User: What is the target?

Reply: It is a DUF1922 domain-containing protein from a Nitrososphaeria archaeon, possibly just one domain of it. The binding outcomes and structures discussed here are computational estimates, and none has been measured.

User: The binder is a nanobody, and both chains are numbered sequentially.

Target sequence: MRKRVYKVVLCKNCGHIQITYAENSYQCFRCGTIMELESSKIIFRTLDLKKAKEKLIDLKSIKQPEFKKLSGR

Starting nanobody: QVQLVESGGGLVQAGGSLRLSCAASGRTSSTLSMGWFRQAQGKEREFVATILLIANWTYYTNSVKGRFTISRDDATNTVYLQMNSLKPEDTAIYYCAAGRTLDPRRGRYPDAYAYWGQGTQVTVSS

Here is the predicted structure of the unmutated complex.
């Protein structure tokens, strides 16, 4: 039986955190960057989607809110 | 709640090296990024480097790429800035900062960081 490995991942371009079960690459939901899993940070991996969602919620509760546009300086 | 103490500044000849240290203490568990900024006399504080602690990913302003390296030691809650090939234009007060952003574009701006050290002077003579 093939099981999905859920990964909580960090986008190197914009810092967005999301869940993927991809094995090679994924697309960041926030900025659209294609991230290779070898070059991305896998913060947490599990076979249990519920645990991945719980980890994602915990991480988002401590990080600064994301903004759509940053000012110059 | 988070205290940052810089050290390692001083006077150095152009082409020389310095290693700055930033020791963090207090409630550091929610700190996600640490960075270095610098302020030359009469200028605004400018971004130098940042490290995303969860990933150990590092980001630099263009003028220091290849010369400066930011790193950290989790065991002692210390972040370092190794500064090589120093130039007179690197002369500034260097500040350590700590914040909660994971977005490297935001991490180039001081408002991404809630905690700041007192600064350490770096003077590069020709």
């Amino acid at each position: 039986m093939r099981k999905r490995v859920y990964k909580v991942v960090l986008c190197k371009n914009c810092g967005h955190i999301q869940i993927t079960y991809a094995e090679n690459s994924y697309q960041c939901f926030r900025c659209g960057t294609i991230m290779e899993l070898e070059s991305s940070k896998i913060i947490f991996r599990t076979l249990d989607l519920k645990k991945a969602k719980e980890k994602l919620i915990d991480l988002k509760s401590i990080k600064q809110p994301e903004f759509k546009k940053l000012s110059g300086r | 709640q988070v205290q940052l103490v810089e050290s390692g500044g001083g006077l150095v000849q152009a082409g020389g090296s310095l290693r700055l240290s930033c020791a963090a203490s207090g409630r550091t568990s929610s700190t996600l990024s640490m960075g270095w900024f610098r302020q030359a006399q009469g200028k605004e504080r400018e971004f130098v480097a940042t490290i995303l602690l969860i990933a150990n990913w590092t980001y630099y302003t263009n003028s220091v790429k290849g010369r400066f390296t930011i790193s950290r030691d989790d065991a002692t809650n210390t972040v370092y800035l190794q500064m090589n090939s120093l130039k007179p234009e690197d002369t500034a007060i260097y500040y350590c900062a700590a914040g909660r952003t994971l977005d490297p574009r935001r991490g180039r701006y001081p408002d991404a960081y809630a905690y700041w050290g007192q600064g350490t002077q770096v003077t590069v003579s020709s």

Where is the site?

Reply: It centres on the target's Leu10 to Ile17 stretch, with Ser40, Lys41 and Ile43 met by the nanobody's CDR2, and Ile62 and Lys63 met by CDR1. CDR3 lies along the central stretch and reaches the target's Arg30. The starting design is the current lead.

User: Does L32I/I54A/R105Y reduce binding to the target?

Reply: Yes, it is predicted to reduce it sharply. In the lead, Leu32 rests against the target's Ile62 and Lys63, Ile54 meets its Ile43, and Arg105 sits near its like-charged Arg30. The variant cannot be placed reliably. Lost hydrophobic contact may outweigh any relief from repulsion.

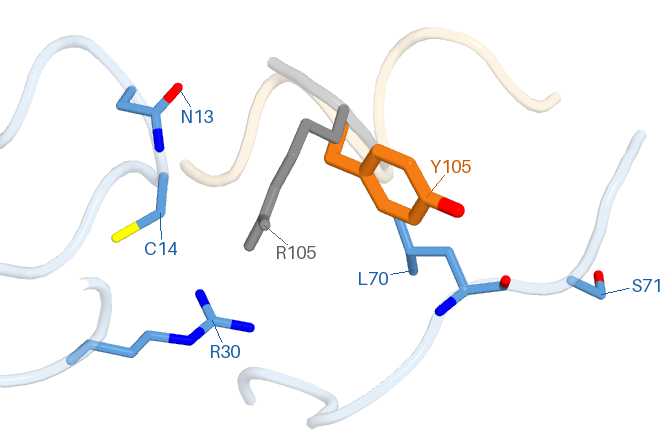
R105Y, overlaid on the lead's pose near the target's Asn13, Cys14 and Arg30, with the old side chain gray, the new one orange and target residues blue. Dashes in these pictures mark polar contacts in a single prediction; a bond that most other predictions lack is treated as absent in the text.

User: How would L32F/Y59F/A112S change the interaction with the target?

Reply: It would weaken it greatly, by prediction, leaving no dependable binding mode. Phenylalanine lacks the hydroxyl with which the binder's Tyr59 can hydrogen-bond to the target's Lys12 backbone, and a ring at 32 might crowd the target's Ile62. The binder's Ala112 has no steady contact to lose.

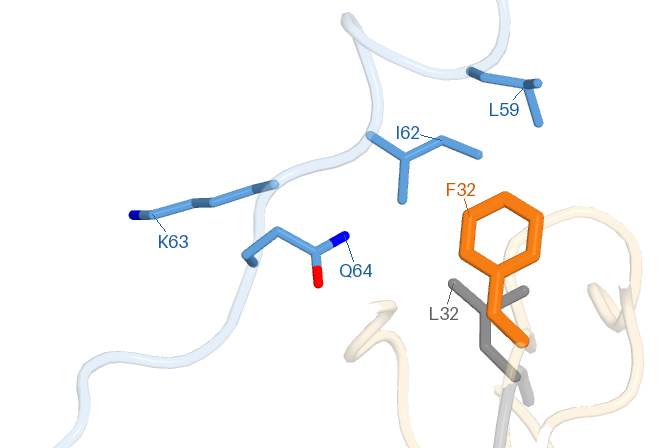
L32F beside the target's Leu59, Ile62 and Lys63.

User: Is the interaction likely to be reinforced by D103N/D111S/A114D?

Reply: No, it is likely undermined, and the modelled placement becomes uncertain. The lead's Asp103 lies against the target's Cys14 and forms a salt bridge with its Arg30, which neutral asparagine cannot keep. That is a plausible cost, though the mutations at 111 and 114, neither steadily in contact, may contribute.

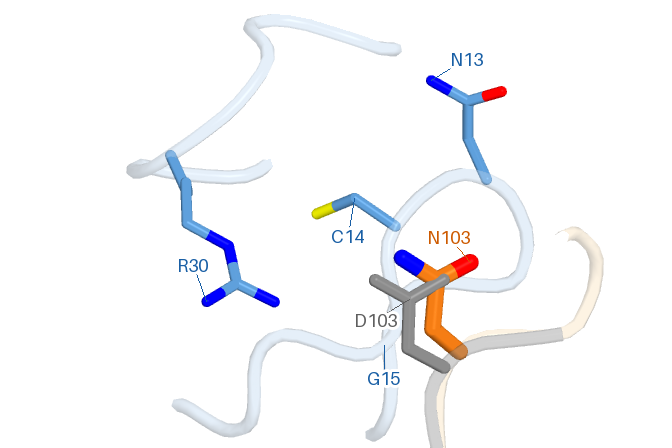
D103N near the target's Cys14 and Arg30.

User: Comment on whether W57M/Y59W/R105K favours or disfavours binding.

Reply: It strongly disfavours predicted binding, and no trustworthy complex emerges. The lead's Trp57 spans the target's Leu10, Cys11, Lys12, Ser40 and Lys41, a surface methionine probably cannot cover. The design also gives up the binder's Tyr59 hydroxyl while keeping a positive charge at 105.

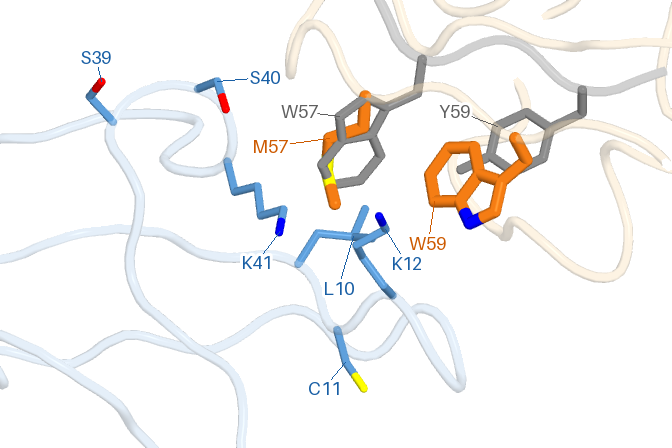
W57M and Y59W by the target's Leu10, Lys12 and Lys41.

User: What's L32D/P104N/R105F likely to do to binding?

Reply: Likely diminish it greatly, with the binder's position unresolved. Aspartate at 32 puts a charge where leucine meets the target's hydrophobic Ile62, which may be costly. The binder also loses Pro104, which rests on the target's Asn13 and Cys14, and the arginine near its Arg30.

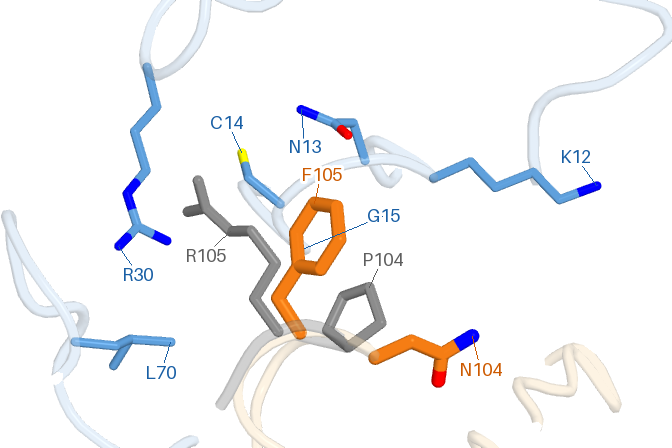
R105F and P104N, overlaid on the lead's pose near the target's Asn13, Cys14 and Arg30.

User: Does I54F/D111H/A112H reduce binding?

Reply: Yes, the predicted drop is large, and there is no reliable structure to inspect. Only the binder's Ile54 has a steady contact to lose, with the target's Ile43. A flat ring may fit there less well, although the two histidines could also disturb CDR3.

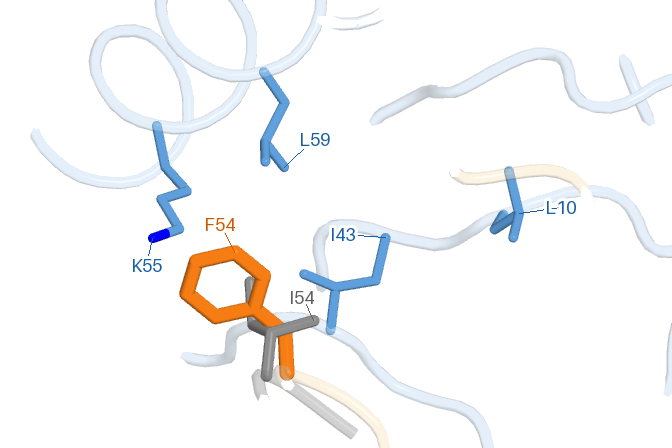
I54F near the target's Leu10, Ile43 and Leu59.

User: How would Y59R/L102M/Y109I change the interaction?

Reply: It is expected to weaken it, with no clear placement. The lead's Leu102 nestles against the target's Leu10, Ile17 and Lys63, where flexible methionine may sit less snugly. Arginine at 59 replaces a hydrogen-bonding tyrosine with a positive charge near the target's Lys12. The binder's Tyr109 makes no steady contact.

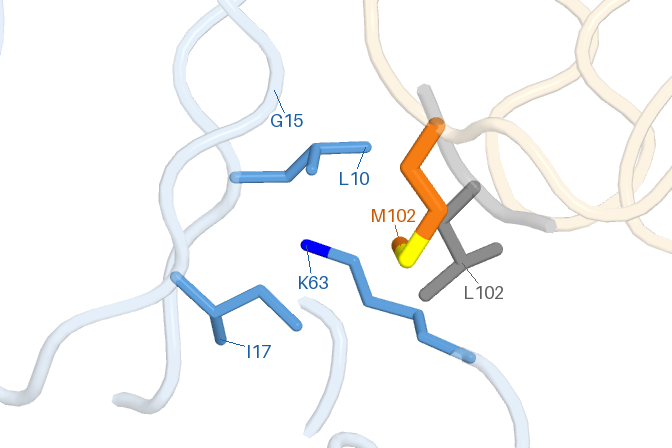
L102M among the target's Leu10, Ile17 and Lys63.

User: Is the interaction likely to be reinforced by Y59F/L102M/Y109T?

Reply: No, it is likely undermined severely, again without a credible pose. Methionine returns at 102, and phenylalanine at 59 cannot bond to the target's Lys12 backbone. This design differs from the previous one at both 59 and 109, so the steeper fall cannot be assigned to either.

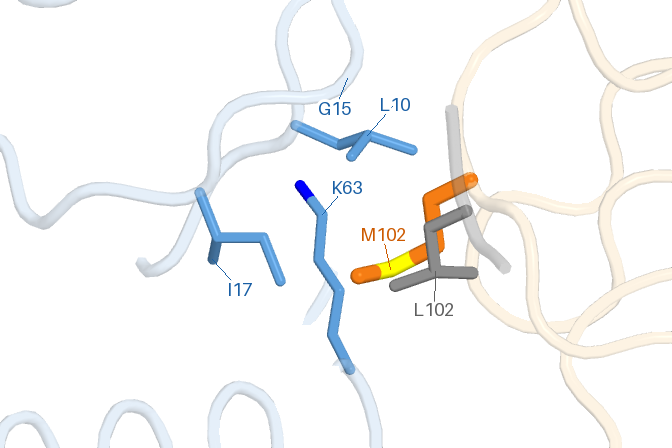
L102M beside the target's Leu10, Gly15 and Ile17.

User: Comment on whether R100G/T101N/P104Y favours or disfavours binding.

Reply: It favours binding in the prediction and becomes the current lead, carrying all three mutations forward. The binder's Arg100 only grazes the target's Ile62, Lys63 and Gln64, and Gly100 brushes Gln64 and Pro65. Asn101 hydrogen-bonds to the target's Gln64, where threonine has no steady partner. Tyr104 leans on the target's Lys12, replacing proline's contacts with Asn13 and Cys14.

The pose shifts too. The binder's Arg105 gains a hydrogen bond to the target's Asn13 backbone, Tyr59 loses its bond to Lys12, and Leu32 and Leu102 leave the target's Lys63. Exchanging arginine and proline may let CDR3 settle differently, but no mutation is isolated.

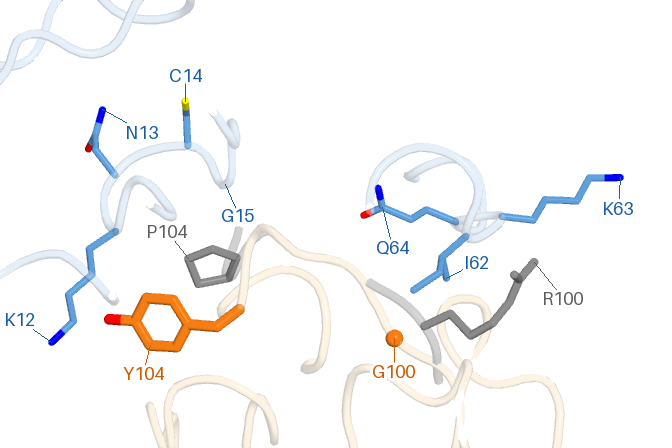
R100G and P104Y with the target's Lys12, Asn13, Lys63 and Gln64.

User: What's N101D/L102Y/A112S likely to do to binding?

Reply: Likely enhance it, so this becomes the current lead, with all three retained. Tyr102 keeps leucine's contacts with the target's Leu10, Gly15 and Ile17, and also reaches its Leu59, hydrogen-bonding to that backbone. Asp101 gives up the bond to the target's Gln64, and Ser112 loses alanine's faint contact with its Pro65. A ring that covers hydrophobic surface and ends in a hydroxyl is the likeliest explanation, though that is an inference.

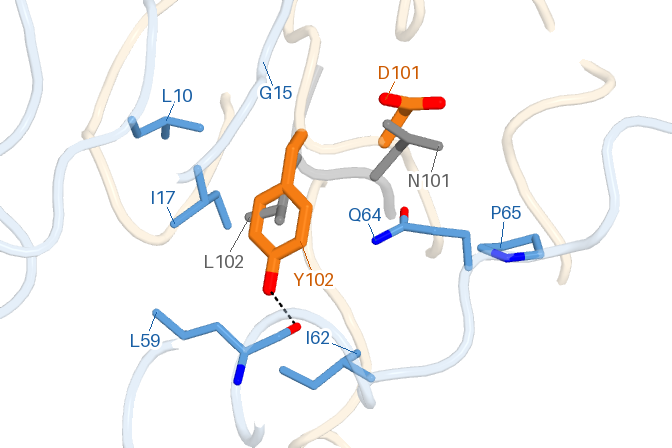
L102Y and N101D with the target's Leu10, Ile17, Leu59 and Gln64.

User: Does L32M/I54E/G100Y reduce binding?

Reply: Yes, a steep reduction is predicted, with no dependable arrangement. The lead's Leu32 and Ile54 meet the target's Ile62 and Ile43, and charged glutamate is a poor partner for isoleucine. Tyrosine also adds bulk where the binder's Gly100 skims the target's Gln64.

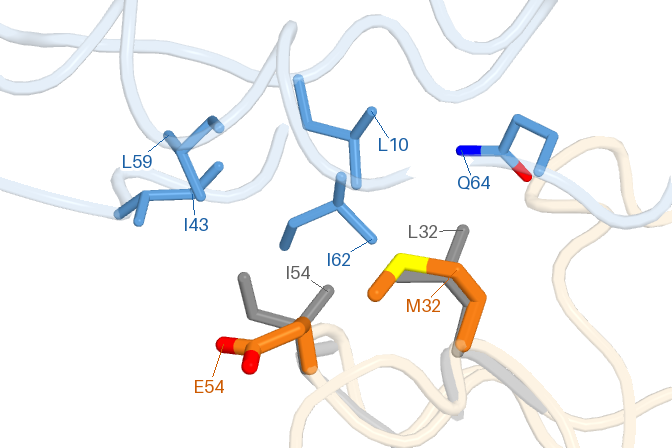
I54E and L32M, overlaid on the lead's pose near the target's Ile43 and Ile62.

User: How would G100N/D101S/D103N change the interaction?

Reply: It would weaken it, according to the prediction. The lead's Gly100 and Asp101 only skim the target's Gln64, whereas Asn100 meets Ile62 and hydrogen-bonds to the Lys63 backbone and, through its own backbone, to Gln64. Ser101 rests on the target's Pro65, and Asn103 keeps Cys14 while adding a bond to its backbone. The binder's Tyr102 and Arg105 gain bonds to Gln64 and Asn13 respectively, while Ala114 leaves Pro65.

These contacts do not explain the decline. Losing two negative charges against a lysine-rich target might matter.

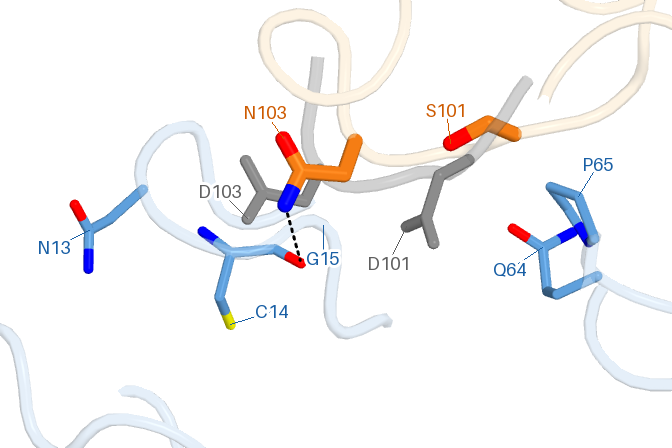
D103N and D101S with the target's Cys14, Gln64 and Pro65.

User: Is the interaction likely to be reinforced by L32F/A55L/R106K?

Reply: No, it is likely undermined badly, and the placement is unreliable. The lead's small Ala55 sits against the target's Lys41, where leucine may not fit, and phenylalanine again replaces the leucine facing the target's Ile62. The binder's Arg106 has no steady partner.

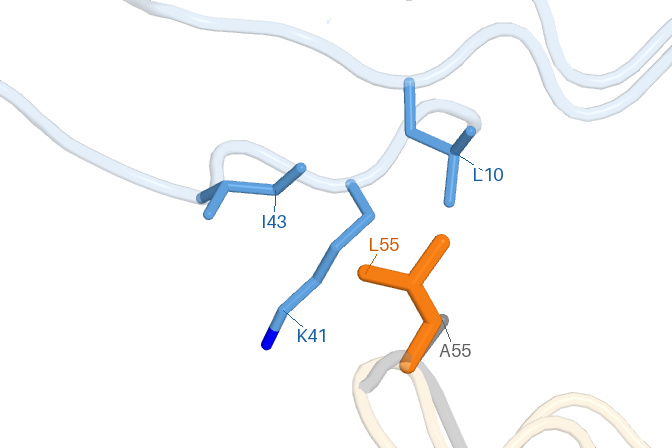
A55L, overlaid on the lead's pose near the target's Lys41 and Ile43.

User: Comment on whether S30G/W57T/D101E favours or disfavours binding.

Reply: It heavily disfavours computed binding, leaving no convincing complex. The binder's Ser30 and Asp101 make only glancing contacts, around the target's Ile62 to Gln64. The stronger suspect is threonine at 57, far too small to bridge the target's Leu10 and Lys41 segments as tryptophan does.

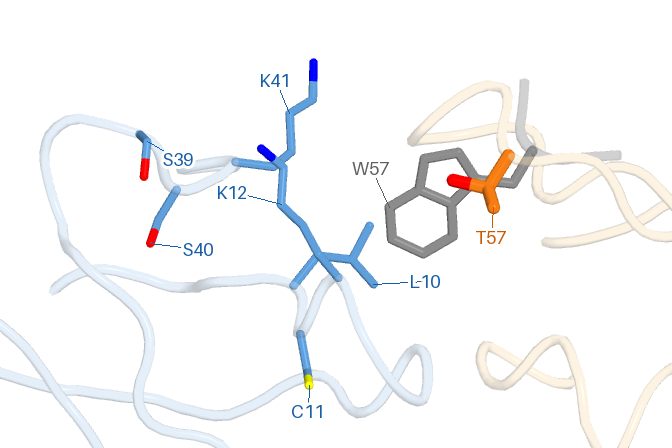
W57T facing the target's Leu10, Lys12 and Lys41.

User: What's L52I/D103T/Y104S likely to do to binding?

Reply: Likely diminish it markedly, with no settled pose. The lead's Asp103 and Tyr104 lie against the target's Cys14 and Lys12, so losing a charge and a ring together may loosen the hold on that loop. The binder's Leu52 only brushes the target's Leu10.

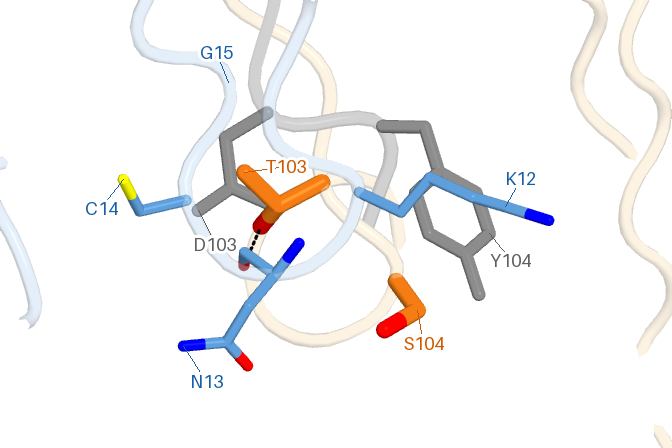
D103T and Y104S along the target's Lys12 to Gly15.

User: Does W57F/G100R/Y104M reduce binding?

Reply: Yes, substantially in the prediction, and the geometry is uncertain. The lead's Trp57 and Tyr104 both contact the target's Lys12, and smaller replacements may cover it poorly. Arginine returns to 100, near the target's Gln64, and may not suit the shifted pose.

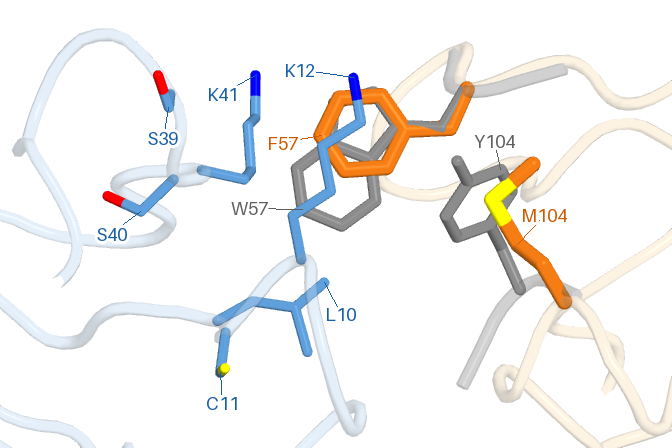
W57F and Y104M, overlaid on the lead's pose near the target's Leu10, Lys12 and Lys41.

User: How would I54W/D101S/S112Y change the interaction?

Reply: It is predicted to weaken it greatly, with no reliable fit. Tryptophan may be too bulky where the binder's Ile54 meets the target's Ile43. The lead's Asp101 and Ser112 make little or no contact, but their replacement could still affect CDR3.

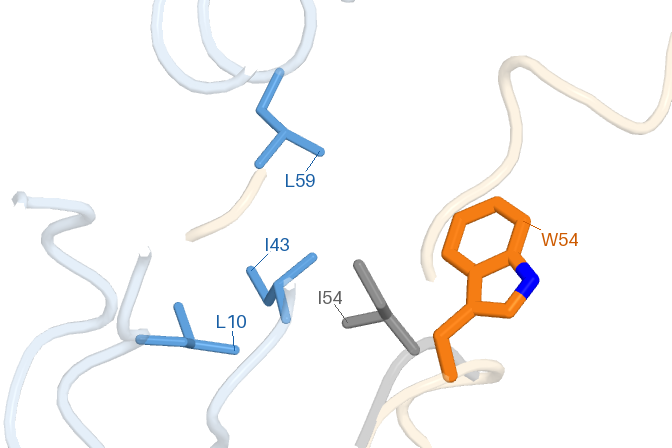
I54W near the target's Leu10, Ile43 and Leu59.

User: Which design is best overall?

Reply: The current lead, R100G/T101D/L102Y/P104Y/A112S relative to the start. Its predicted binding is far better than the starting design's, though confidence in the modelled interface is only moderate.

Final sequence: QVQLVESGGGLVQAGGSLRLSCAASGRTSSTLSMGWFRQAQGKEREFVATILLIANWTYYTNSVKGRFTISRDDATNTVYLQMNSLKPEDTAIYYCAAGGDYDYRRGRYPDSYAYWGQGTQVTVSS

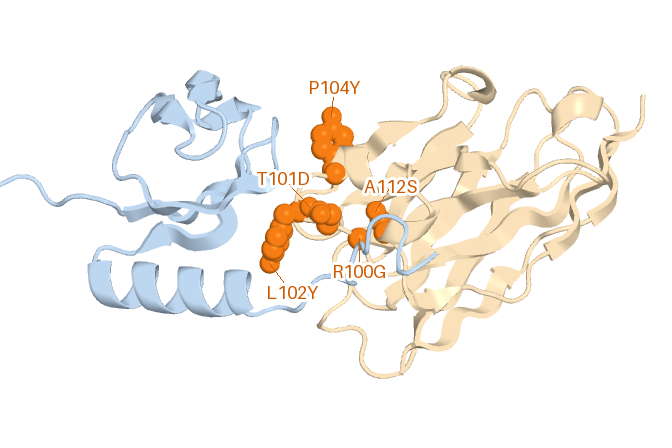
The final complex, with the target pale blue, the binder pale orange and side chains differing from the start as orange spheres.

User: What does this target want from a binder?

Reply: The predictions favour two aromatic anchors: Trp57 across the target's Leu10 to Lys12, Ser40 and Lys41, and Tyr102 on its Leu10, Gly15, Ile17 and Leu59, with a backbone hydrogen bond to Leu59. Around them they favour aliphatic Leu32 and Ile54 against the target's Ile62 and Ile43, and small Ala55 against its Lys41.

In CDR3 they favour glycine at 100, acidic Asp103 on the target's Cys14, Tyr104 on its Lys12 and Arg105 bonding to its Asn13 backbone. The binder's Asp111 and Ala114 add contacts with the target's Phe67 and Pro65.

They argue against shrinking Trp57, putting rings or charges at 32 and 54, enlarging Ala55 or replacing Asp103, and extra hydrogen bonds alone do not assure better predicted binding. Every design changes three residues at once, so each preference for a single position remains an inference.